# Shaping a Minibinder Against a DUF1573 Domain

One lysine stood out on the target, a DUF1573 domain-containing protein from Cytophagales. It sat on a strand where a helix, a loop and a strand of a 77-residue minibinder all reached it.

Target sequence: MKSLKGTALIMLIALLIGSGFTNHKKTKQPLHIQIKTILKARELWVNLTFSNQSKQPIYLNKLDIGMSPRLMNKLFLVKEGGQEIAYTGVMVKRRTPTLEDFVLLEPGKSVKTSIRLDQSYAFKPGKHRYIIQYSHYHGSPNDESILNEFTSNPYSFSFSAVPK

Starting binder sequence: MKYKKAKRFAEELEKFKDVKEIKKIGDDYEFVFYVKDEKELLKILKKLPDVDNFLIKNIGKDKKKGRLFRIIEVEED

Structure prediction before any mutation:
């Protein structure tokens, strides 16, 4: 019988408490995400730019950054007047990923993706104004169960869906 | 053969407390279940062990149980 001991690295962070000022600064996420929409012949597309603002390489699963012919997961929160527009696309369970499923993003580098949005969200006929934000959990290639949520700033746009 | 893989996927999903009322519908690999929303489902899917690839789609909702999902396709890679 052979058992592999998992090494649980518990990081003890010594909290220095000597200032009367506590700044609840959110730790800056290492990945900066820019989002814009573009109309292409009545198709609504999302352009994303993922920029590594850290000093360490970041692996990004291609499906988590919209590097696919169509949405395979809910990557975006879309709202109209504060109300969520339903995601109508698919969600996928994949086999355990390999490094080929990832893009390696070195410090200071960026990757750009583009993906069609209108077929995967319940947009309304007629001209409406929406807000979109990228919001999605990312796993690491070493252990996908360790999840980090990355978000973009919100982006406002107008769109007229074709009536059914 | 697809039934065995879909059944294994359903068995792994059933282990999560956030997955409610998983049931087989139809003859083969068609299962349905409730989860609060897509974000919670995504977290669950990323924590699943090495099972086969599946596509899942929201097909409804219930105010108490969350959103109803269906396994719509079994793919082998």
């Amino acid at each position: 019988m052979k058992s592999l001991k998992g090494t649980a690295l518990i990081m003890l962070i010594a909290l220095l408490i000597g200032s009367g000022f506590t700044n609840h600064k959110k730790t800056k996420q290492p990945l900066h995400i820019q989002i814009k929409t573009i109309l292409k012949a009545r198709e609504l597309w999302v352009n994303l730019t993922f920029s590594n603002q850290s000093k360490q390489p970041i692996y990004l699963n291609k499906l988590d950054i919209g590097m696919s012919p169509r949405l395979m997961n809910k990557l975006f929160l879309v709202k109209e007047g504060g109300q969520e527009i339903a995601y109508t696309g698919v969600m996928v369970k994949r086999r355990t990923p390999t490094l080929e499923d990832f893009v390696l993003l070195e410090p200071g580098k960026s990757v750009k993706t583009s993906i069609r949005l209108d077929q995967s969200y319940a947009f309304k006929p007629g001209k409406h104004r929406y807000i979109i934000q990228y919001s999605h959990y990312h796993g690491s290639p070493n252990d996908e169960s360790i999840l980090n949520e990355f978000t973009s700033n919100p982006y406002s746009f107008s769109f007229s869906a074709v009536p059914k | 053969m697809k039934y065995k893989k879909a059944k294994r996927f359903a068995e792994e999903l059933e282990k999560f407390k956030d997955v409610k009322e998983i049931k087989k519908i139809g003859d083969d690999y068609e299962f349905v279940f409730y989860v609060k929303d897509e974000k919670e489902l995504l977290k669950i899917l990323k924590k699943l062990p090495d099972v086969d690839n599946f596509l899942i789609k929201n097909i409804g909702k219930d105010k108490k149980k969350g959103r109803l999902f269906r396994i719509i396709e079994v793919e082998e890679d």

All structures and binding outcomes described here were computed, not measured.

That lysine was Lys93. The binder's second strand formed backbone hydrogen bonds with it and with target Met91, while the second helix lay across target Lys74, Met91, His136, Tyr137 and Leu147. Each step made one or more replacements in the parent sequence, meaning the best design so far.

## The loop and the second strand

Binding after changing proline 49 to lysine and leucine 55 to isoleucine was predicted to be stronger. In the binder's loop, Pro49 had only grazed target Lys93, whereas Lys49 formed a salt bridge with target Asp143. Position 55 shifted its contact from target Val92 to Val90, and its new beta-branched side chain was of a kind that suits strands. Neither replacement could be credited alone, and both entered the parent sequence.

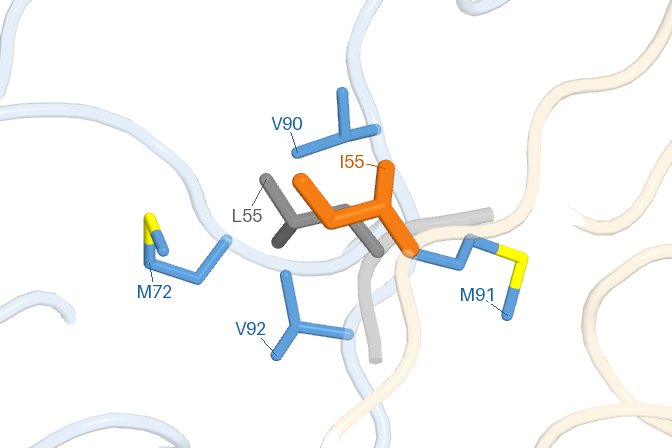
Leucine 55 to isoleucine, with the old side chain gray, the new one orange and target Met72, Val90, Met91 and Val92 blue. Here and below, any dashes link polar atoms that lie close in one sampled model; the text counts only contacts that most of the models share.

## The second helix and the third strand

The predicted grip on the target loosened greatly with glutamate 38 to isoleucine and lysine 43 to glutamate. On the second helix, Glu38 had paired with target Lys74 and touched Met91, while Lys43 had rested against target Tyr137 and Leu147. The variant could not be placed reliably. Removing a salt bridge or reversing a charge might each have been responsible.

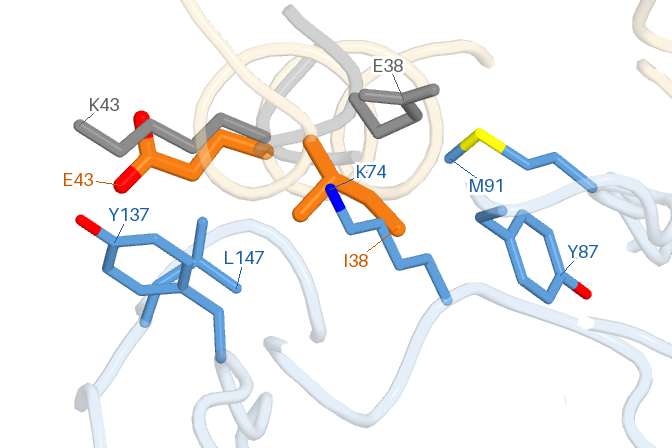
Glutamate 38 to isoleucine and lysine 43 to glutamate, laid onto the parent's pose beside target Lys74, Met91, Tyr137 and Leu147.

The bottom line on phenylalanine 69 to tyrosine was much poorer predicted binding. Either ring on the third strand only brushed target Met91, but the salt bridges from binder Lys46 to target Glu144 and from binder Arg67 to target Glu84 disappeared. The added hydroxyl may have disturbed the binder's own packing.

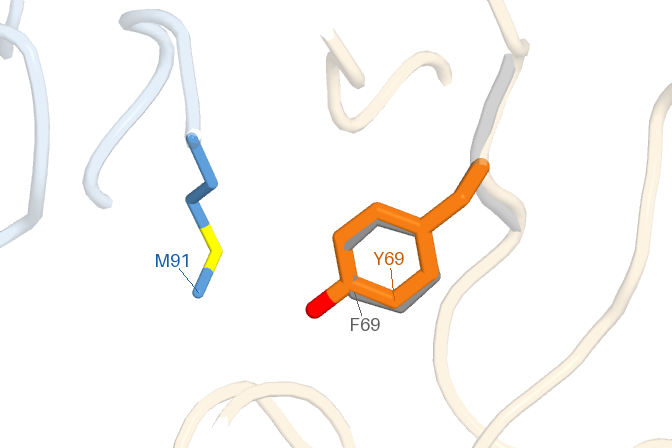
Phenylalanine 69 to tyrosine near target Met91, with the old binder laid onto the new pose.

## Around target Lys93 and Asp143

Computed binding after changing lysine 49 to histidine was about the same. The loop gave up its salt bridge with target Asp143 for a glancing contact with Thr96, which suggested that the bridge contributed little, as is common for exposed ion pairs. The parent sequence kept Lys49.

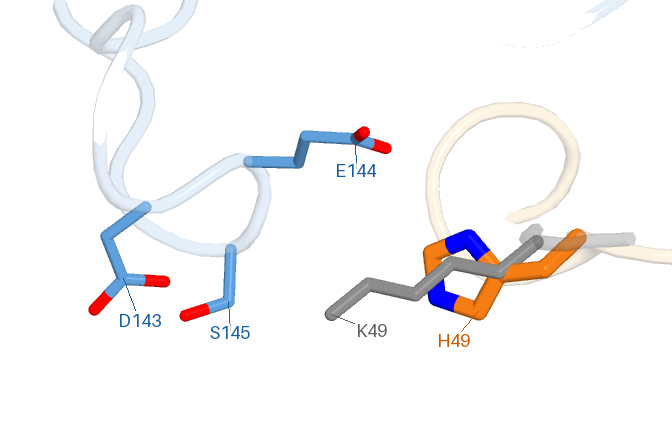
Lysine 49 to histidine, with target Asp143, Glu144 and Ser145.

The modelled grip of the phenylalanine 9 to glutamate variant loosened sharply. Phe9, on the first helix, had lain against target Lys93, and with glutamate no dependable complex emerged. An acid might seem a natural partner for lysine, but the ring probably served to cover the lysine's hydrocarbon stem, support the binder's fold, or both.

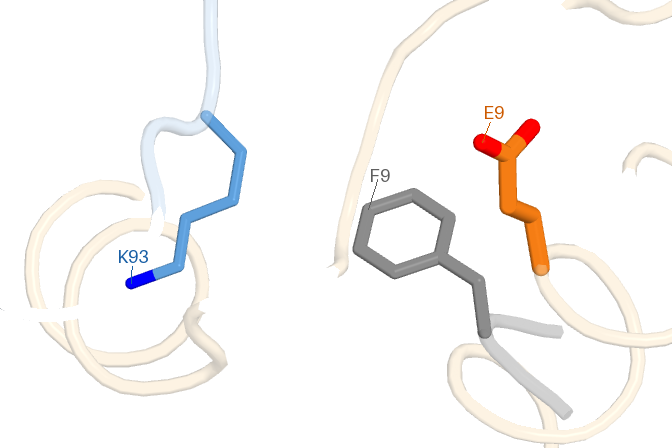
Phenylalanine 9 to glutamate, laid onto the parent's pose beside target Lys93.

For leucine 48 to phenylalanine with lysine 49 to tyrosine, the verdict was far poorer predicted binding. The parent's loop had offered a backbone hydrogen bond from Leu48 to target Lys93, along with the bridge to target Asp143. The variant's placement was uncertain. Since histidine had been tolerated without that bridge, crowding by the larger rings seemed a likelier cause than lost charge.

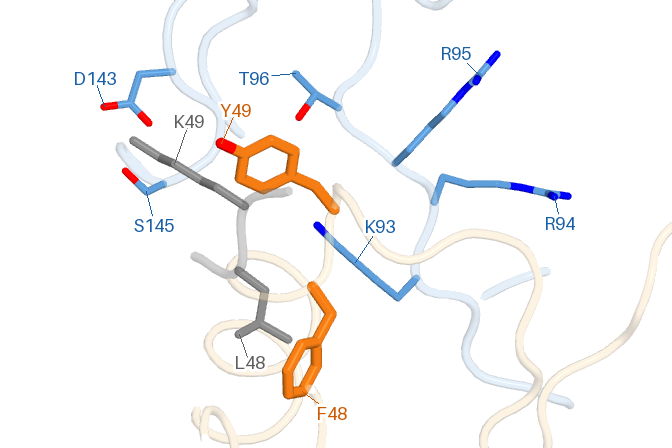
Leucine 48 to phenylalanine and lysine 49 to tyrosine, laid onto the parent's pose near target Lys93, Arg95, Thr96 and Asp143.

Binding after changing phenylalanine 9 to isoleucine and leucine 41 to phenylalanine was predicted to be weaker. Position 9 lost its contact with target Lys93, and position 41, on the second helix, lost its contact with target Met91. Other contacts along that helix rearranged, and the bridge to target Glu144 broke. Both replacements were hydrophobic, so shape apparently mattered at one or both positions.

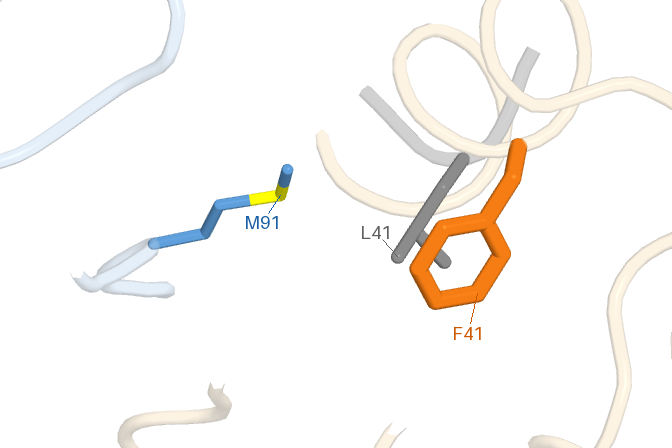
Leucine 41 to phenylalanine, with target Met91.

The predicted grip of the phenylalanine 54 to valine variant tightened. This second-strand position kept its backbone hydrogen bond with target Lys93, and neighbouring binder Ile55 gained contact with target Val92. Valine favors an extended backbone and may have seated the strand better. Val54 joined the parent sequence.

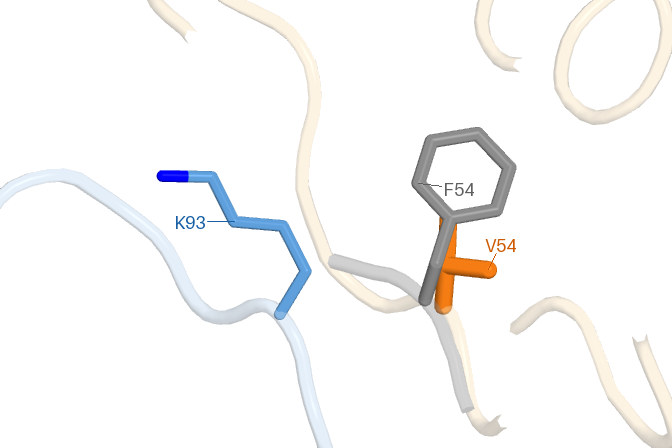
Phenylalanine 54 to valine, with target Lys93.

## The second helix at target Lys74 and Tyr137

The bottom line on glutamate 38 to aspartate was poorer computed binding. Asp38 preserved the salt bridge with target Lys74 but, in this model, no longer nestled against Lys74 and Met91. Charge alone therefore seemed insufficient, and glutamate's extra methylene probably allowed a better fit.

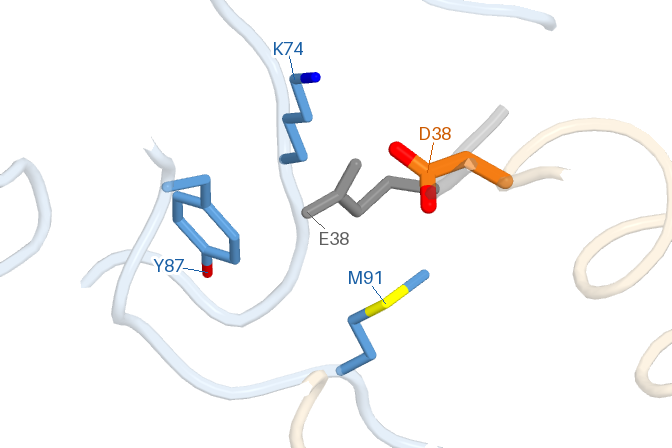
Glutamate 38 to aspartate, with target Lys74, Tyr87 and Met91.

Predicted binding after changing glutamate 30 to aspartate and lysine 43 to tyrosine was essentially unchanged. Loop position 30 made no lasting target contact in either form. Tyr43 lacked the lysine's hydrogen bond to target Tyr137 but still lay against Tyr137 and Leu147, suggesting that a ring could stand in for the lysine's stem. Neither replacement was kept.

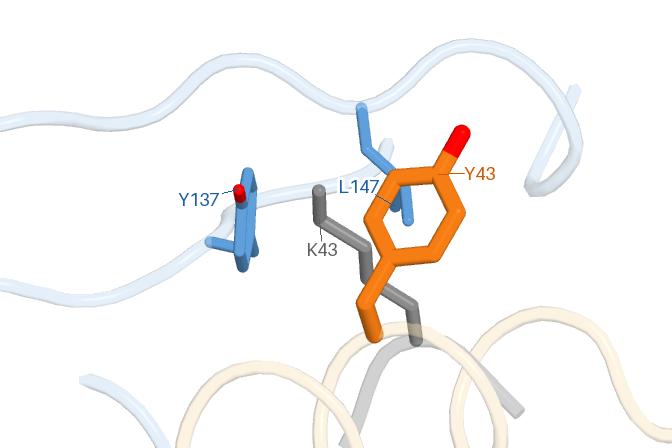
Lysine 43 to tyrosine, with target Tyr137 and Leu147.

## The binder's sheet and flanking helices

The modelled grip loosened greatly with phenylalanine 31 to tyrosine and phenylalanine 69 to tyrosine. Position 31, on the first strand, had no persistent target contact, and position 69 still only skimmed target Met91. Elsewhere, binder Leu42 and Leu45 lost their packing against target Tyr137 and Lys93, respectively. Tyr69 had already been costly alone, so the effect of Tyr31 remained unknown.

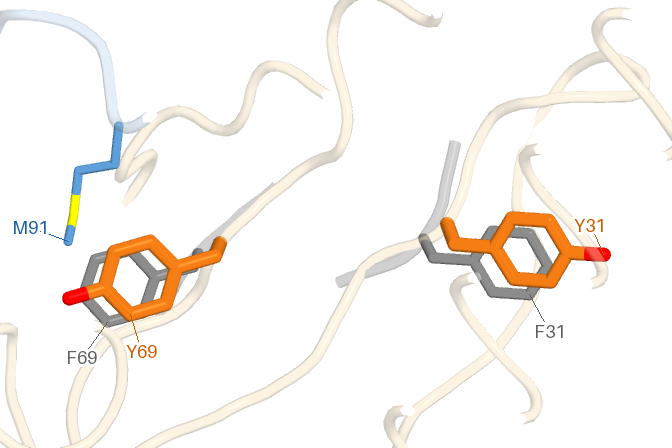
Phenylalanine 31 to tyrosine and phenylalanine 69 to tyrosine, with target Met91.

For glutamate 14 to aspartate with lysine 57 to isoleucine, the result was much poorer predicted binding. Glu14, on the first helix, had not engaged the target steadily, while Lys57, on the second strand, had leaned on target Gly89. No reliable arrangement was found for the variant, and these modest contacts did not explain so large a loss.

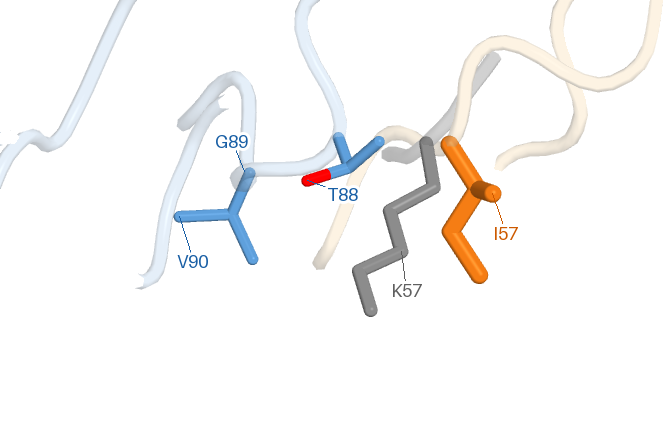
Lysine 57 to isoleucine, laid onto the parent's pose beside target Thr88, Gly89 and Val90.

Binding after changing glutamate 38 to aspartate and asparagine 53 to valine was expected to be weaker. This time Asp38 retained its contacts with target Lys74 and Met91 but sat near the like charge of target Glu84. On the second strand, position 53 traded a backbone hydrogen bond with target Lys93 for contact with Arg94. Aspartate had been unfavorable alone, so valine could not be blamed separately.

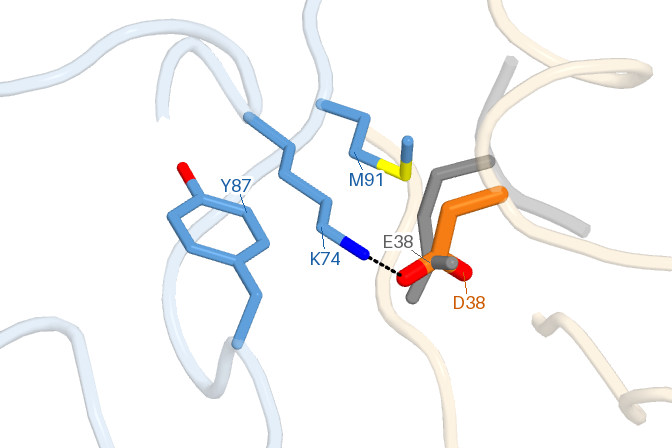
Glutamate 38 to aspartate, shown beside target Lys74, Tyr87 and Met91.

## From the second helix to the paired strand

The predicted grip of the leucine 42 to glutamate variant neither tightened nor loosened appreciably. Leu42, on the second helix, had touched target Asn73, His136 and Tyr137, and glutamate kept Asn73 and His136. The nearby positive charge of target Lys74 may have made an acid acceptable. The parent sequence retained leucine.

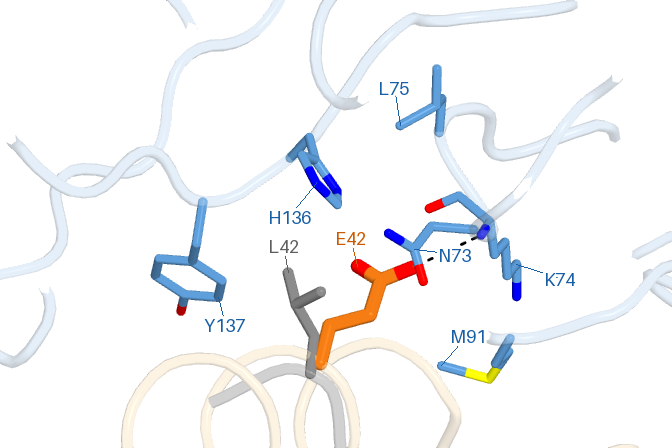
Leucine 42 to glutamate, with target Asn73, Lys74, His136 and Tyr137.

The bottom line on asparagine 53 to glycine with valine 54 to proline was far poorer predicted binding. Both positions still formed backbone hydrogen bonds with target Lys93, and proline also pressed against it. However, binder Phe9 lost target Lys93, and binder Leu42 lost target Tyr137. Flexible glycine and constrained proline are both poor strand formers and may have unsettled the fold.

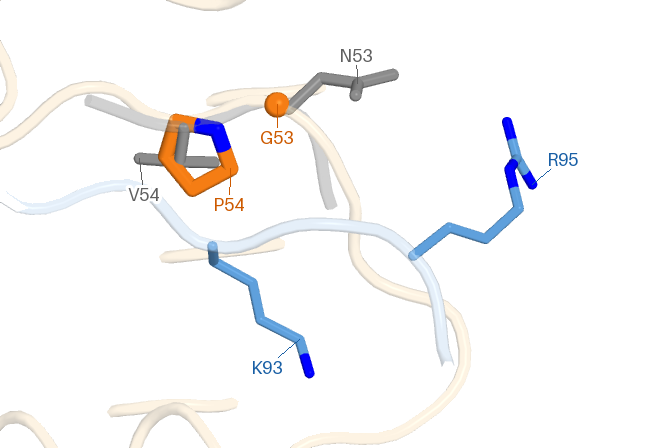
Asparagine 53 to glycine and valine 54 to proline, with target Lys93 and Arg95.

Computed binding after changing leucine 42 to lysine was much weaker. Where leucine had fitted against target Asn73, His136 and Tyr137, lysine yielded no trustworthy complex. Because glutamate had been tolerated, the sign of the charge probably mattered, perhaps through repulsion from target Lys74 or from the lysines on the binder's own helix.

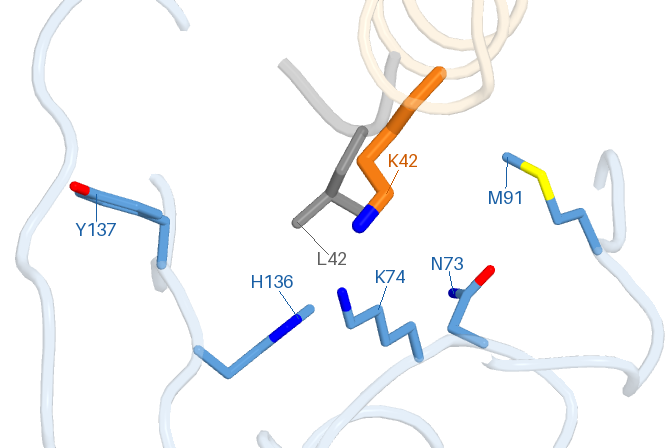
Leucine 42 to lysine, with target Asn73, Lys74, His136 and Tyr137.

The predicted grip loosened sharply with glutamate 38 to aspartate and aspartate 52 to tryptophan. Asp38 kept its bridge to target Lys74 but lost Met91 and approached Glu84. In the loop, position 52 exchanged contacts with target Arg94 and Arg95 for a backbone hydrogen bond to Lys93. That lysine lost its contact with binder Phe9 and its hydrogen bonds to the backbone of binder Leu45 and Leu48. The decline exceeded that for Asp38 alone, suggesting that the bulky tryptophan added a penalty.

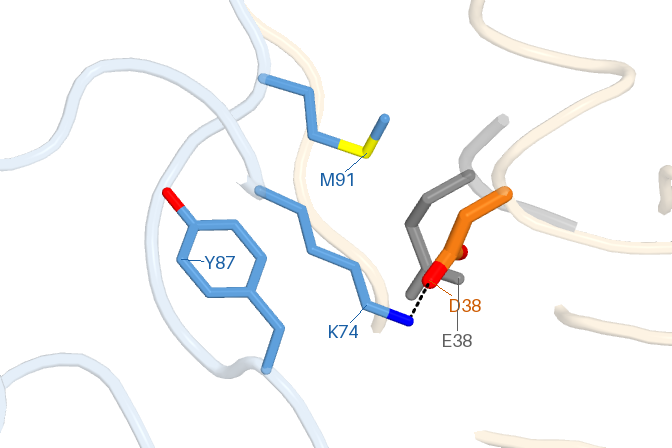
Glutamate 38 to aspartate, drawn with target Lys74, Tyr87 and Met91.

## The whole interface

The best design carried proline 49 to lysine, phenylalanine 54 to valine and leucine 55 to isoleucine. It was predicted to bind far better than the starting design, and its interface was modelled with confidence.

Final binder sequence: MKYKKAKRFAEELEKFKDVKEIKKIGDDYEFVFYVKDEKELLKILKKLKDVDNVIIKNIGKDKKKGRLFRIIEVEED

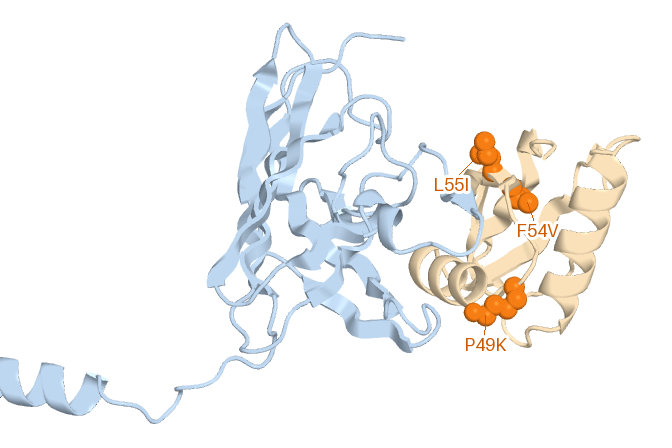
The final complex, with the target pale blue, the binder pale orange and the side chains that differ from the start as orange spheres.

The predictions favored a binder strand paired with the backbone of target Met91 and Lys93, with beta-branched residues at binder positions 54 and 55, although only the benefit of Val54 was isolated. They also favored surrounding target Lys93 with the binder's Phe9 ring and the backbone of Leu45 and Leu48. On the second helix, the preferred arrangement set a full-length glutamate at 38 against target Lys74, leucine at 41 against target Met91, and a long or aromatic side chain at 43 against target Tyr137 and Leu147. Binder position 42 accepted leucine or glutamate, and 49 accepted lysine or histidine.

The replacements to avoid, on the predictions for single changes, were glutamate at 9, aspartate at 38, lysine at 42 and tyrosine at 69. Paired changes argued less directly against large aromatics in the loop at 48, 49 and 52, and against glycine and proline in the pairing strand.